Client: My target is a Streptomyces protein of peptidase inhibitor family I36. Where does my minibinder sit on it?

Target: MRSKRSRIAVIGAATVLAVTGTMTMTASAHADACPASRFCSFSQTFYRGAEEVDNPPADTCVTTHVDEAAHSTENNTTHLAVLFLDRNCTIPSGAQVQPLSNMPVDVYRSFRLDATG

Starting binder: MNKRYIAYLKYEIPGTTVDLEVRAEEDEDGNIIKIIIRSDNPDISIFFVQVSMKSGDPIKLIIKDKDGKEHEIEIEDYEEIKD

Structure prediction before any mutation:
Amino acid sequence: MRSKRSRIAVIGAATVLAVTGTMTMTASAHADACPASRFCSFSQTFYRGAEEVDNPPADTCVTTHVDEAAHSTENNTTHLAVLFLDRNCTIPSGAQVQPLSNMPVDVYRSFRLDATG
Amino acid sequence: MNKRYIAYLKYEIPGTTVDLEVRAEEDEDGNIIKIIIRSDNPDISIFFVQVSMKSGDPIKLIIKDKDGKEHEIEIEDYEEIKD
């Protein structure tokens, strides 16, 4: 059921590095910890620590459980994400995460994906 | 009421053991709407290869250790948490 595999990946930033004379593997999928179409909360800044992957309905308040609070975000959904300091989507953090965008430093304990974008 | 699942994995790498705790939440329609992954080792990073869409589907992860080596793990055996 579990499998163990070791590999060393060459991570090329945006394939521009392919002009350095080597066949650059497209490794961007390994640099992205958040699955497509999902909202991801991390316990530490810069997408580190524990990870929570959420796929809630739009306009639904989601309490994060990744830690006491989330500290970075990858929003791989097509919806705008509104972030809140409390656990019930009542106290805005003042931050929103655009569709298909990341936030390397934030603080929130709940979020909502807006249905209209 | 959403259903909750948990899996514990103990993974051996040189010089240490990594304990992973994976929790998942299933809505009333059987869709996996939340996955939480915790590790007891601050030196590893976790990446998804495949996210589960329904309960019973495996989750595939890559664990990247402090030396940059990648280890692929597949998680299939979740236990339901009864309230």

Consultant: The binder's third strand pairs with target residues E51 to N55, while its fourth lies against the target loop from H30 to P35. All structures and binding effects here are computed estimates that experiments would have to confirm.

Client: Call the best design so far the parent. Is my colleague right that T17→E + F47→Y + H71→V + Y78→F binds more poorly than the start?

Consultant: No, it is predicted to bind more strongly and becomes the parent. The pose shifts: Y47 keeps phenylalanine's packing against target A31, D32 and A33 but leaves H30, and V71 gains target I11. Positions 17 and 78 make no lasting contact. No single replacement can take the credit.

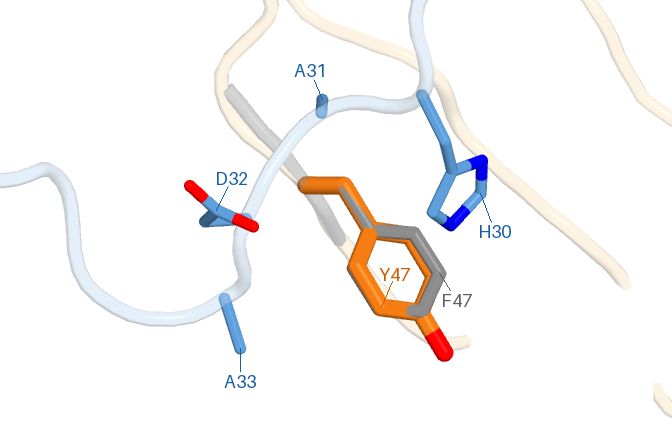
F47→Y, old binder overlaid on the new pose, with the old side chain gray, the new orange and target H30 to A33 blue. Throughout, dashed lines are the polar contacts of just the one model drawn; the text goes by what most predictions agree on, which may be fewer bonds.

Client: Does I35→Y + I36→K + F48→L reduce affinity?

Consultant: Yes, predicted affinity drops sharply, and no reliable pose emerges. In the parent, I35 pairs with target V53, I36 rests on target E52 and H65, and F48 covers target P35 and V53. Changing all three may unsettle the strand pairing.

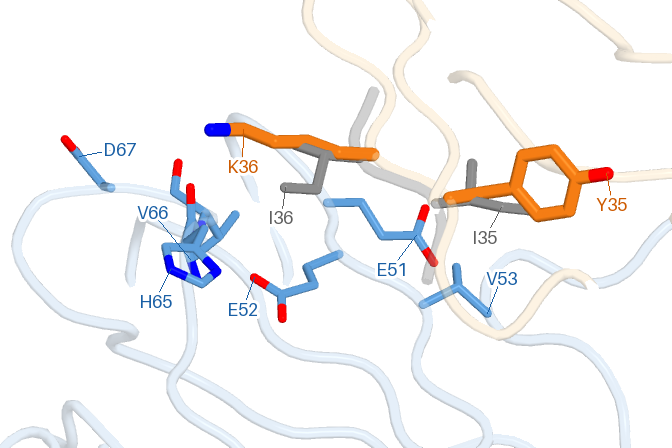
I35→Y + I36→K on the parent's pose, near target E52, V53 and H65.

Client: I need a binder at least as good as the parent. Does R38→V + I46→V + E72→Y clear that bar?

Consultant: No, it is predicted to fall far short, with no dependable pose. Binder R38 donates hydrogen bonds to the backbone of target H65 and V66, which valine's side chain cannot do. That seems the likeliest cause, since I46 only grazes the target and E72 has no stable contact.

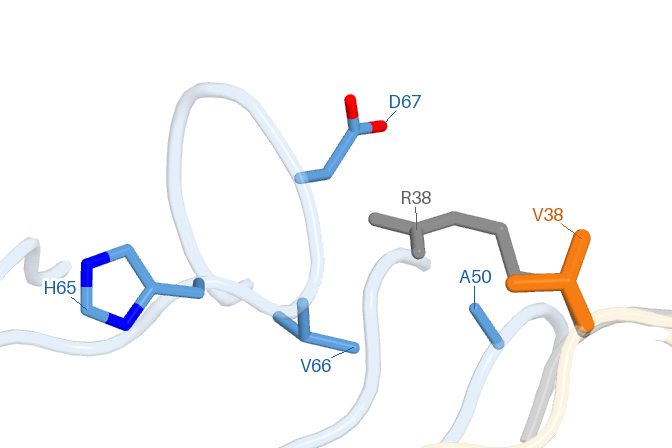
R38→V on the parent's pose, near target A50, H65 and V66.

Client: Is it correct that I32→Y + Y47→L + V51→W outperforms the parent?

Consultant: No, it is predicted to underperform. L47 only brushes target A33, where tyrosine packs along the loop, and position 32 loses a faint touch on target N55. W51 adds target R38 and V53, and the shifted binder gains contacts near the target's N-terminus, apparently without compensating.

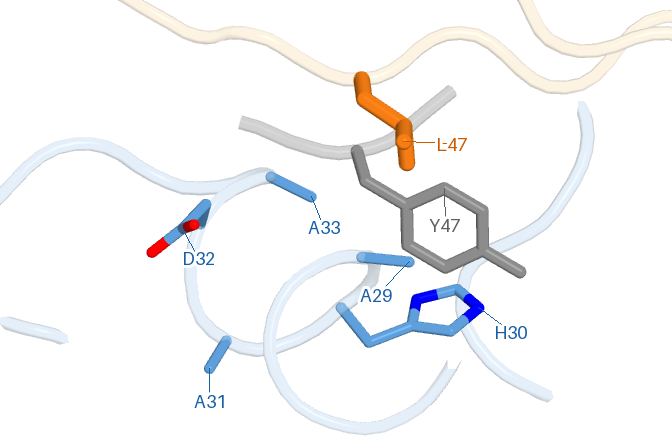
Y47→L beside target A29 to A33.

Client: If I36→V + I37→D + E76→R were made, would binding suffer?

Consultant: Yes, modelled binding suffers badly, and the placement becomes uncertain. Binder I37 pairs with the backbone of target E51. Aspartate is a poor strand former and brings negative charge toward an acidic stretch, while valine may cover target E52 and H65 less well.

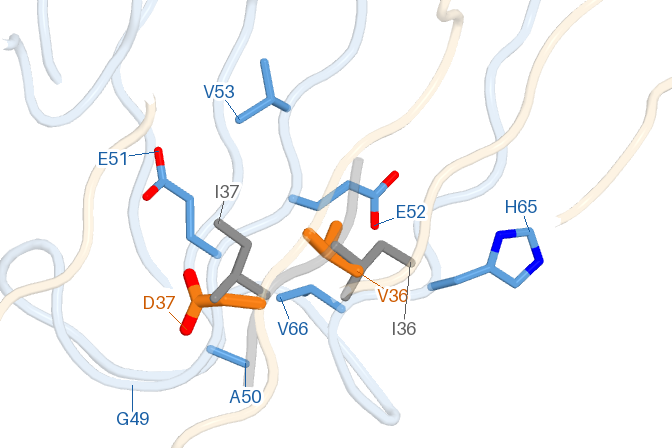
I36→V + I37→D on the parent's pose, near target E51, E52 and H65.

Client: What does T16→E + F48→G + M53→P do to affinity?

Consultant: It raises predicted affinity, so this step gives the new parent. G48 gives up packing on target P35 and V53 and a backbone bond to target D32; P53 leaves target R38, and position 16 stays out of contact. In the shifted pose, Y47 trades some packing for a backbone bond to target A33, I35 packs against target V53, and I46 against target E51. Removing the ring may let the strands settle better, though that replacement is not isolated.

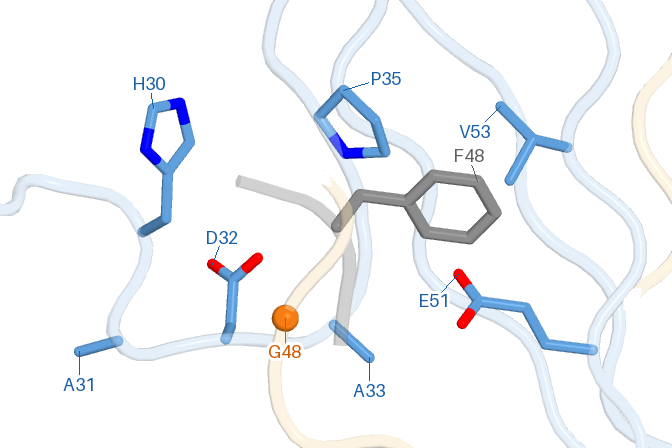
F48→G with target D32, A33, P35 and V53.

Client: My colleague expects Y47→F + V51→D + E76→K + F78→Y to bind more poorly than the parent. Do you agree?

Consultant: Yes, predicted binding is weaker. D51 swaps packing on target P35 for a salt bridge with target R38. F47 lies against target A33 and P35 without the backbone bond, and I35 loses its packing on target V53. The charge pair seems insufficient compensation.

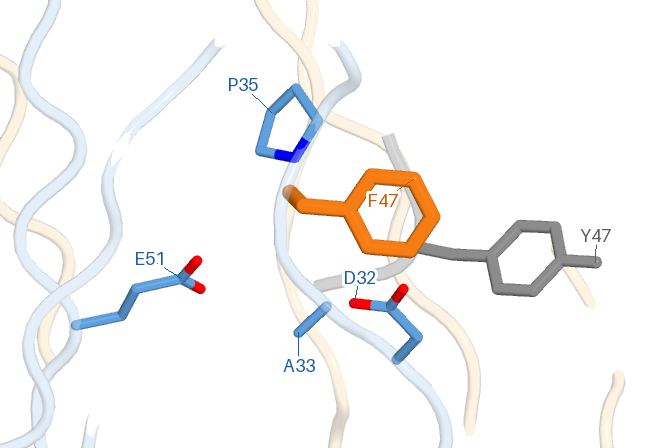
Y47→F, old binder overlaid on the new pose, near target A33 and P35.

Client: Does I33→T + V49→I + I75→V lower affinity?

Consultant: Yes, computed affinity falls a long way. The pose moves, yet T33 keeps the backbone bond to target N55, I49 keeps target P35 and adds a backbone bond to target D32, and position 75 stays uninvolved. These contacts do not explain the loss.

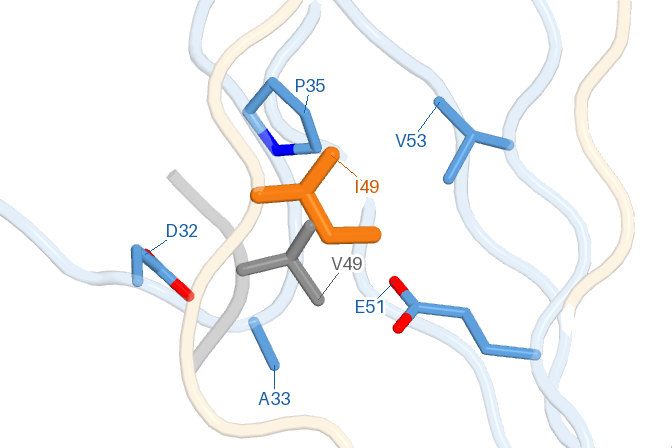
V49→I with target D32, A33 and P35.

Client: Does V49→I + V51→I + D57→K at least match the parent?

Consultant: Yes, it is predicted to surpass it and is carried forward. Both isoleucines keep the valines' contact with target P35, and I49 also reaches target A33, although Y47 leaves target A31. Position 57 makes no steady contact. Slightly larger hydrocarbon side chains plausibly suit this nonpolar patch, but the previous step shows that V49→I guarantees nothing.

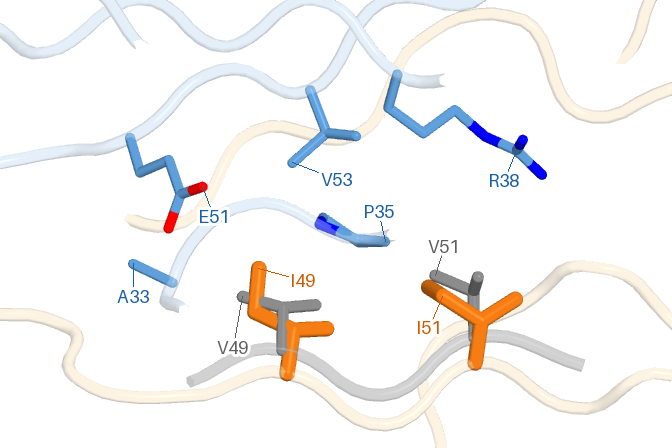
V49→I + V51→I with target A33, P35 and R38.

Client: Would you say I33→V + G48→P + I49→Y + E74→S outperforms this parent?

Consultant: No, it is predicted to do far worse. V33 still pairs with target N55, and P48 meets target P35 and E51, but Y49 loses isoleucine's packing and Y47 its backbone bond to target A33. Proline's constrained backbone may distort this strand.

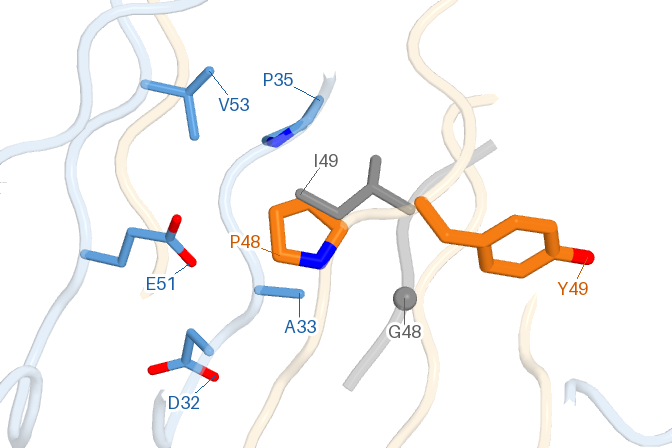
G48→P + I49→Y, old binder overlaid on the new pose, near target A33, P35 and E51.

Client: Would binding suffer with I33→V + I35→F + R38→L?

Consultant: Yes, it is expected to weaken. V33 and F35 preserve the strand pairing, but L38 only skims target A50 and V66, lacking arginine's hydrogen bonds, and I49 slips off target A33. The missing bonds are a plausible cause.

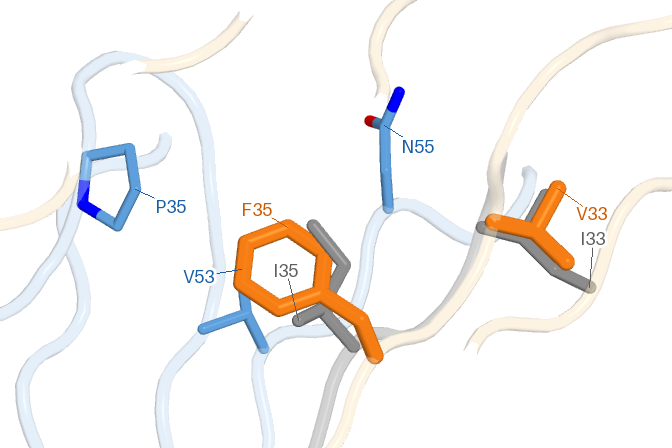
I33→V + I35→F, old binder overlaid on the new pose, near target V53 and N55.

Client: How does K34→L + I35→D + I46→L + I51→E affect affinity?

Consultant: It greatly reduces predicted affinity, leaving no trustworthy pose. Binder K34 forms salt bridges with target E52 and D54, which leucine cannot. The step also puts acids where isoleucines cover target V53 and P35, probably adding a cost for burying charge.

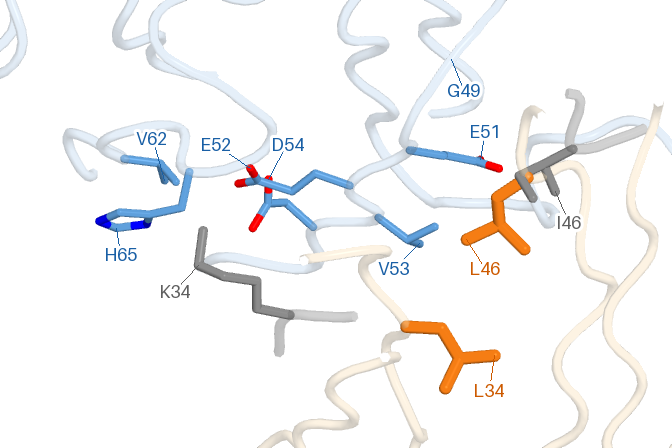
K34→L + I46→L on the parent's pose, near target E51, E52 and D54.

Client: Is my colleague right that I35→M + R38→L + P42→V binds less well than the parent?

Consultant: Yes, far less well in the prediction, with no convincing placement. Leucine again cannot supply arginine's hydrogen bonds. Since the earlier R38→L variant keeps a pose, flexible methionine against target V53, or losing the loop proline near target Q44, may contribute.

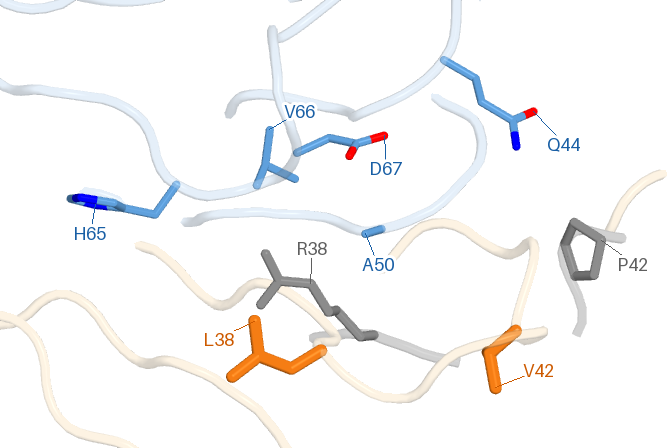
R38→L + P42→V on the parent's pose, near target Q44, H65 and V66.

Client: Does K34→I + I36→E + I51→P reduce affinity?

Consultant: Yes, modelled affinity drops steeply, and the pose is unresolved. Lysine's positive charge goes, and glutamate arrives beside target E52, where repulsion is likely. Proline may also disrupt the strand that covers target P35.

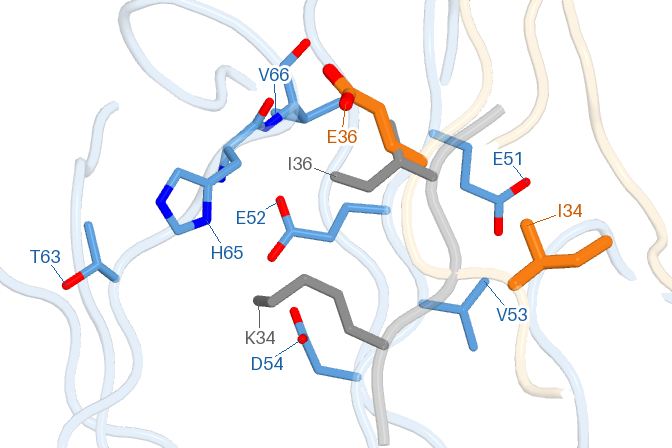
K34→I + I36→E on the parent's pose, near target E52, D54 and H65.

Client: Is K34→L + I35→Y + P42→S at least as good as the parent?

Consultant: No, it is predicted to fall far below, without a credible pose. Leucine cannot replace lysine's salt bridges or its hydrogen bond to the backbone of target T63. Tyrosine may fit poorly at target V53, although phenylalanine shows that a ring can pack there.

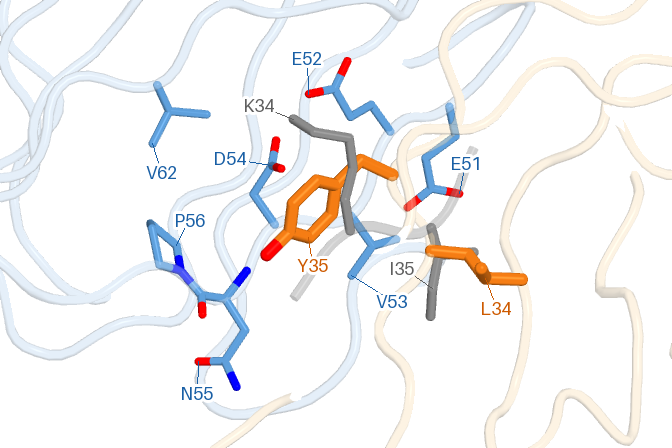
K34→L + I35→Y on the parent's pose, near target E52, V53 and D54.

Client: Is it fair to say D19→S + Y47→F + G48→P + E76→K beats the parent?

Consultant: No, its computed binding is much poorer. F47 packs along the target loop but lacks the backbone bond to target A33. P48 again meets target P35 and E51 while I49 loses its packing, suggesting that proline displaces its neighbours. Positions 19 and 76 stay uninvolved.

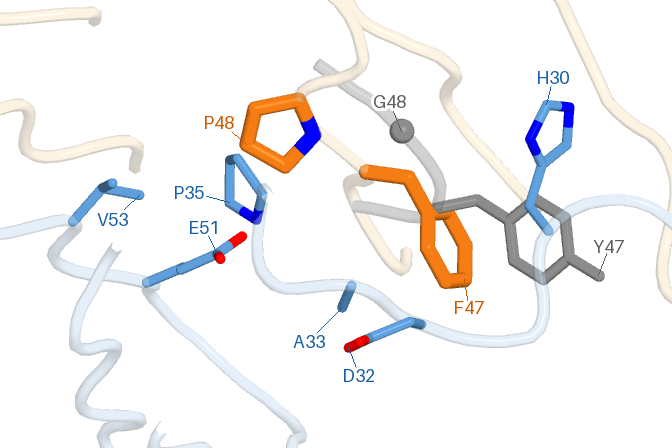
Y47→F + G48→P, old binder overlaid on the new pose, near target H30, A33 and P35.

Client: If I37→V + Y47→Q + I51→A were made, would binding suffer?

Consultant: Yes, predicted binding suffers severely. V37 and Q47 keep their backbone bonds, and Q47 adds a hydrogen bond to target H30. However, A51 no longer reaches target P35, and I49 trades target A33 for E51. Reduced nonpolar packing may explain the drop.

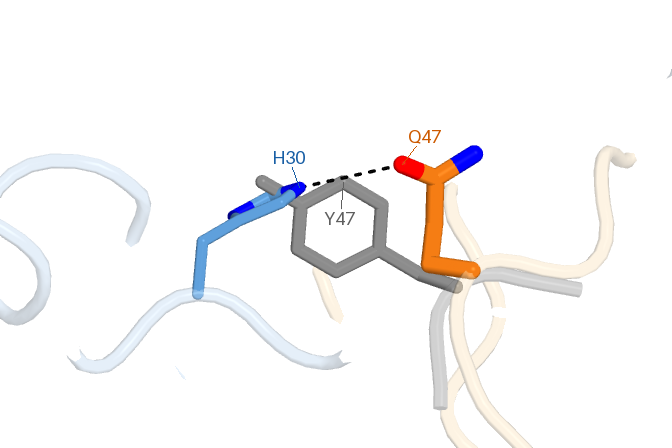
Y47→Q, old binder overlaid on the new pose, beside target H30.

Client: Which design comes out best overall?

Consultant: The one combining T17→E + F47→Y + H71→V + Y78→F, then T16→E + F48→G + M53→P, then V49→I + V51→I + D57→K. It is predicted to bind far better than the start, with a confidently modelled interface.

Final binder: MNKRYIAYLKYEIPGEEVDLEVRAEEDEDGNIIKIIIRSDNPDISIYGIQISPKSGKPIKLIIKDKDGKEVEIEIEDFEEIKD

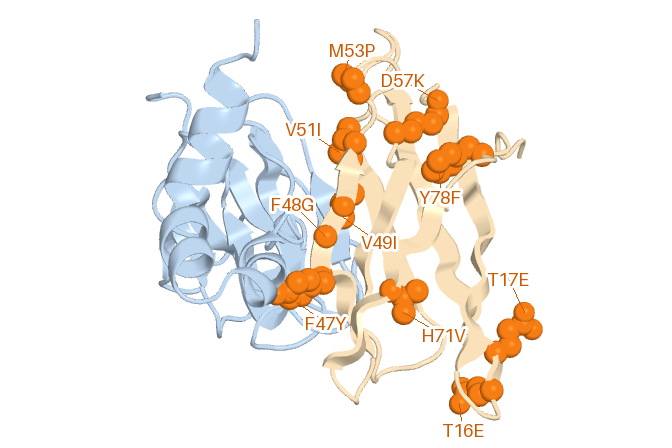
The final complex, target pale blue and binder pale orange, with side chains that differ from the start as orange spheres.

Client: What does this target want from a binder?

Consultant: The predictions favor a strand whose I33, I35 and I37 pair backbone to backbone with target N55, V53 and E51, with I36 against target E52 and H65. They favor lysine at 34 for the target's acidic E52 and D54, and arginine at 38 for the backbone of target H65 and V66.

On the neighbouring strand, they favor I46 against target E51, Y47 bonded through its backbone to target A33, glycine at 48, and isoleucines at 49 and 51 over target P35. They disfavor acids at binder positions 35, 36, 37 and 51, proline at 48 or 51, and nonpolar residues at 34 or 38. Because every step combines replacements, each of these preferences remains an inference.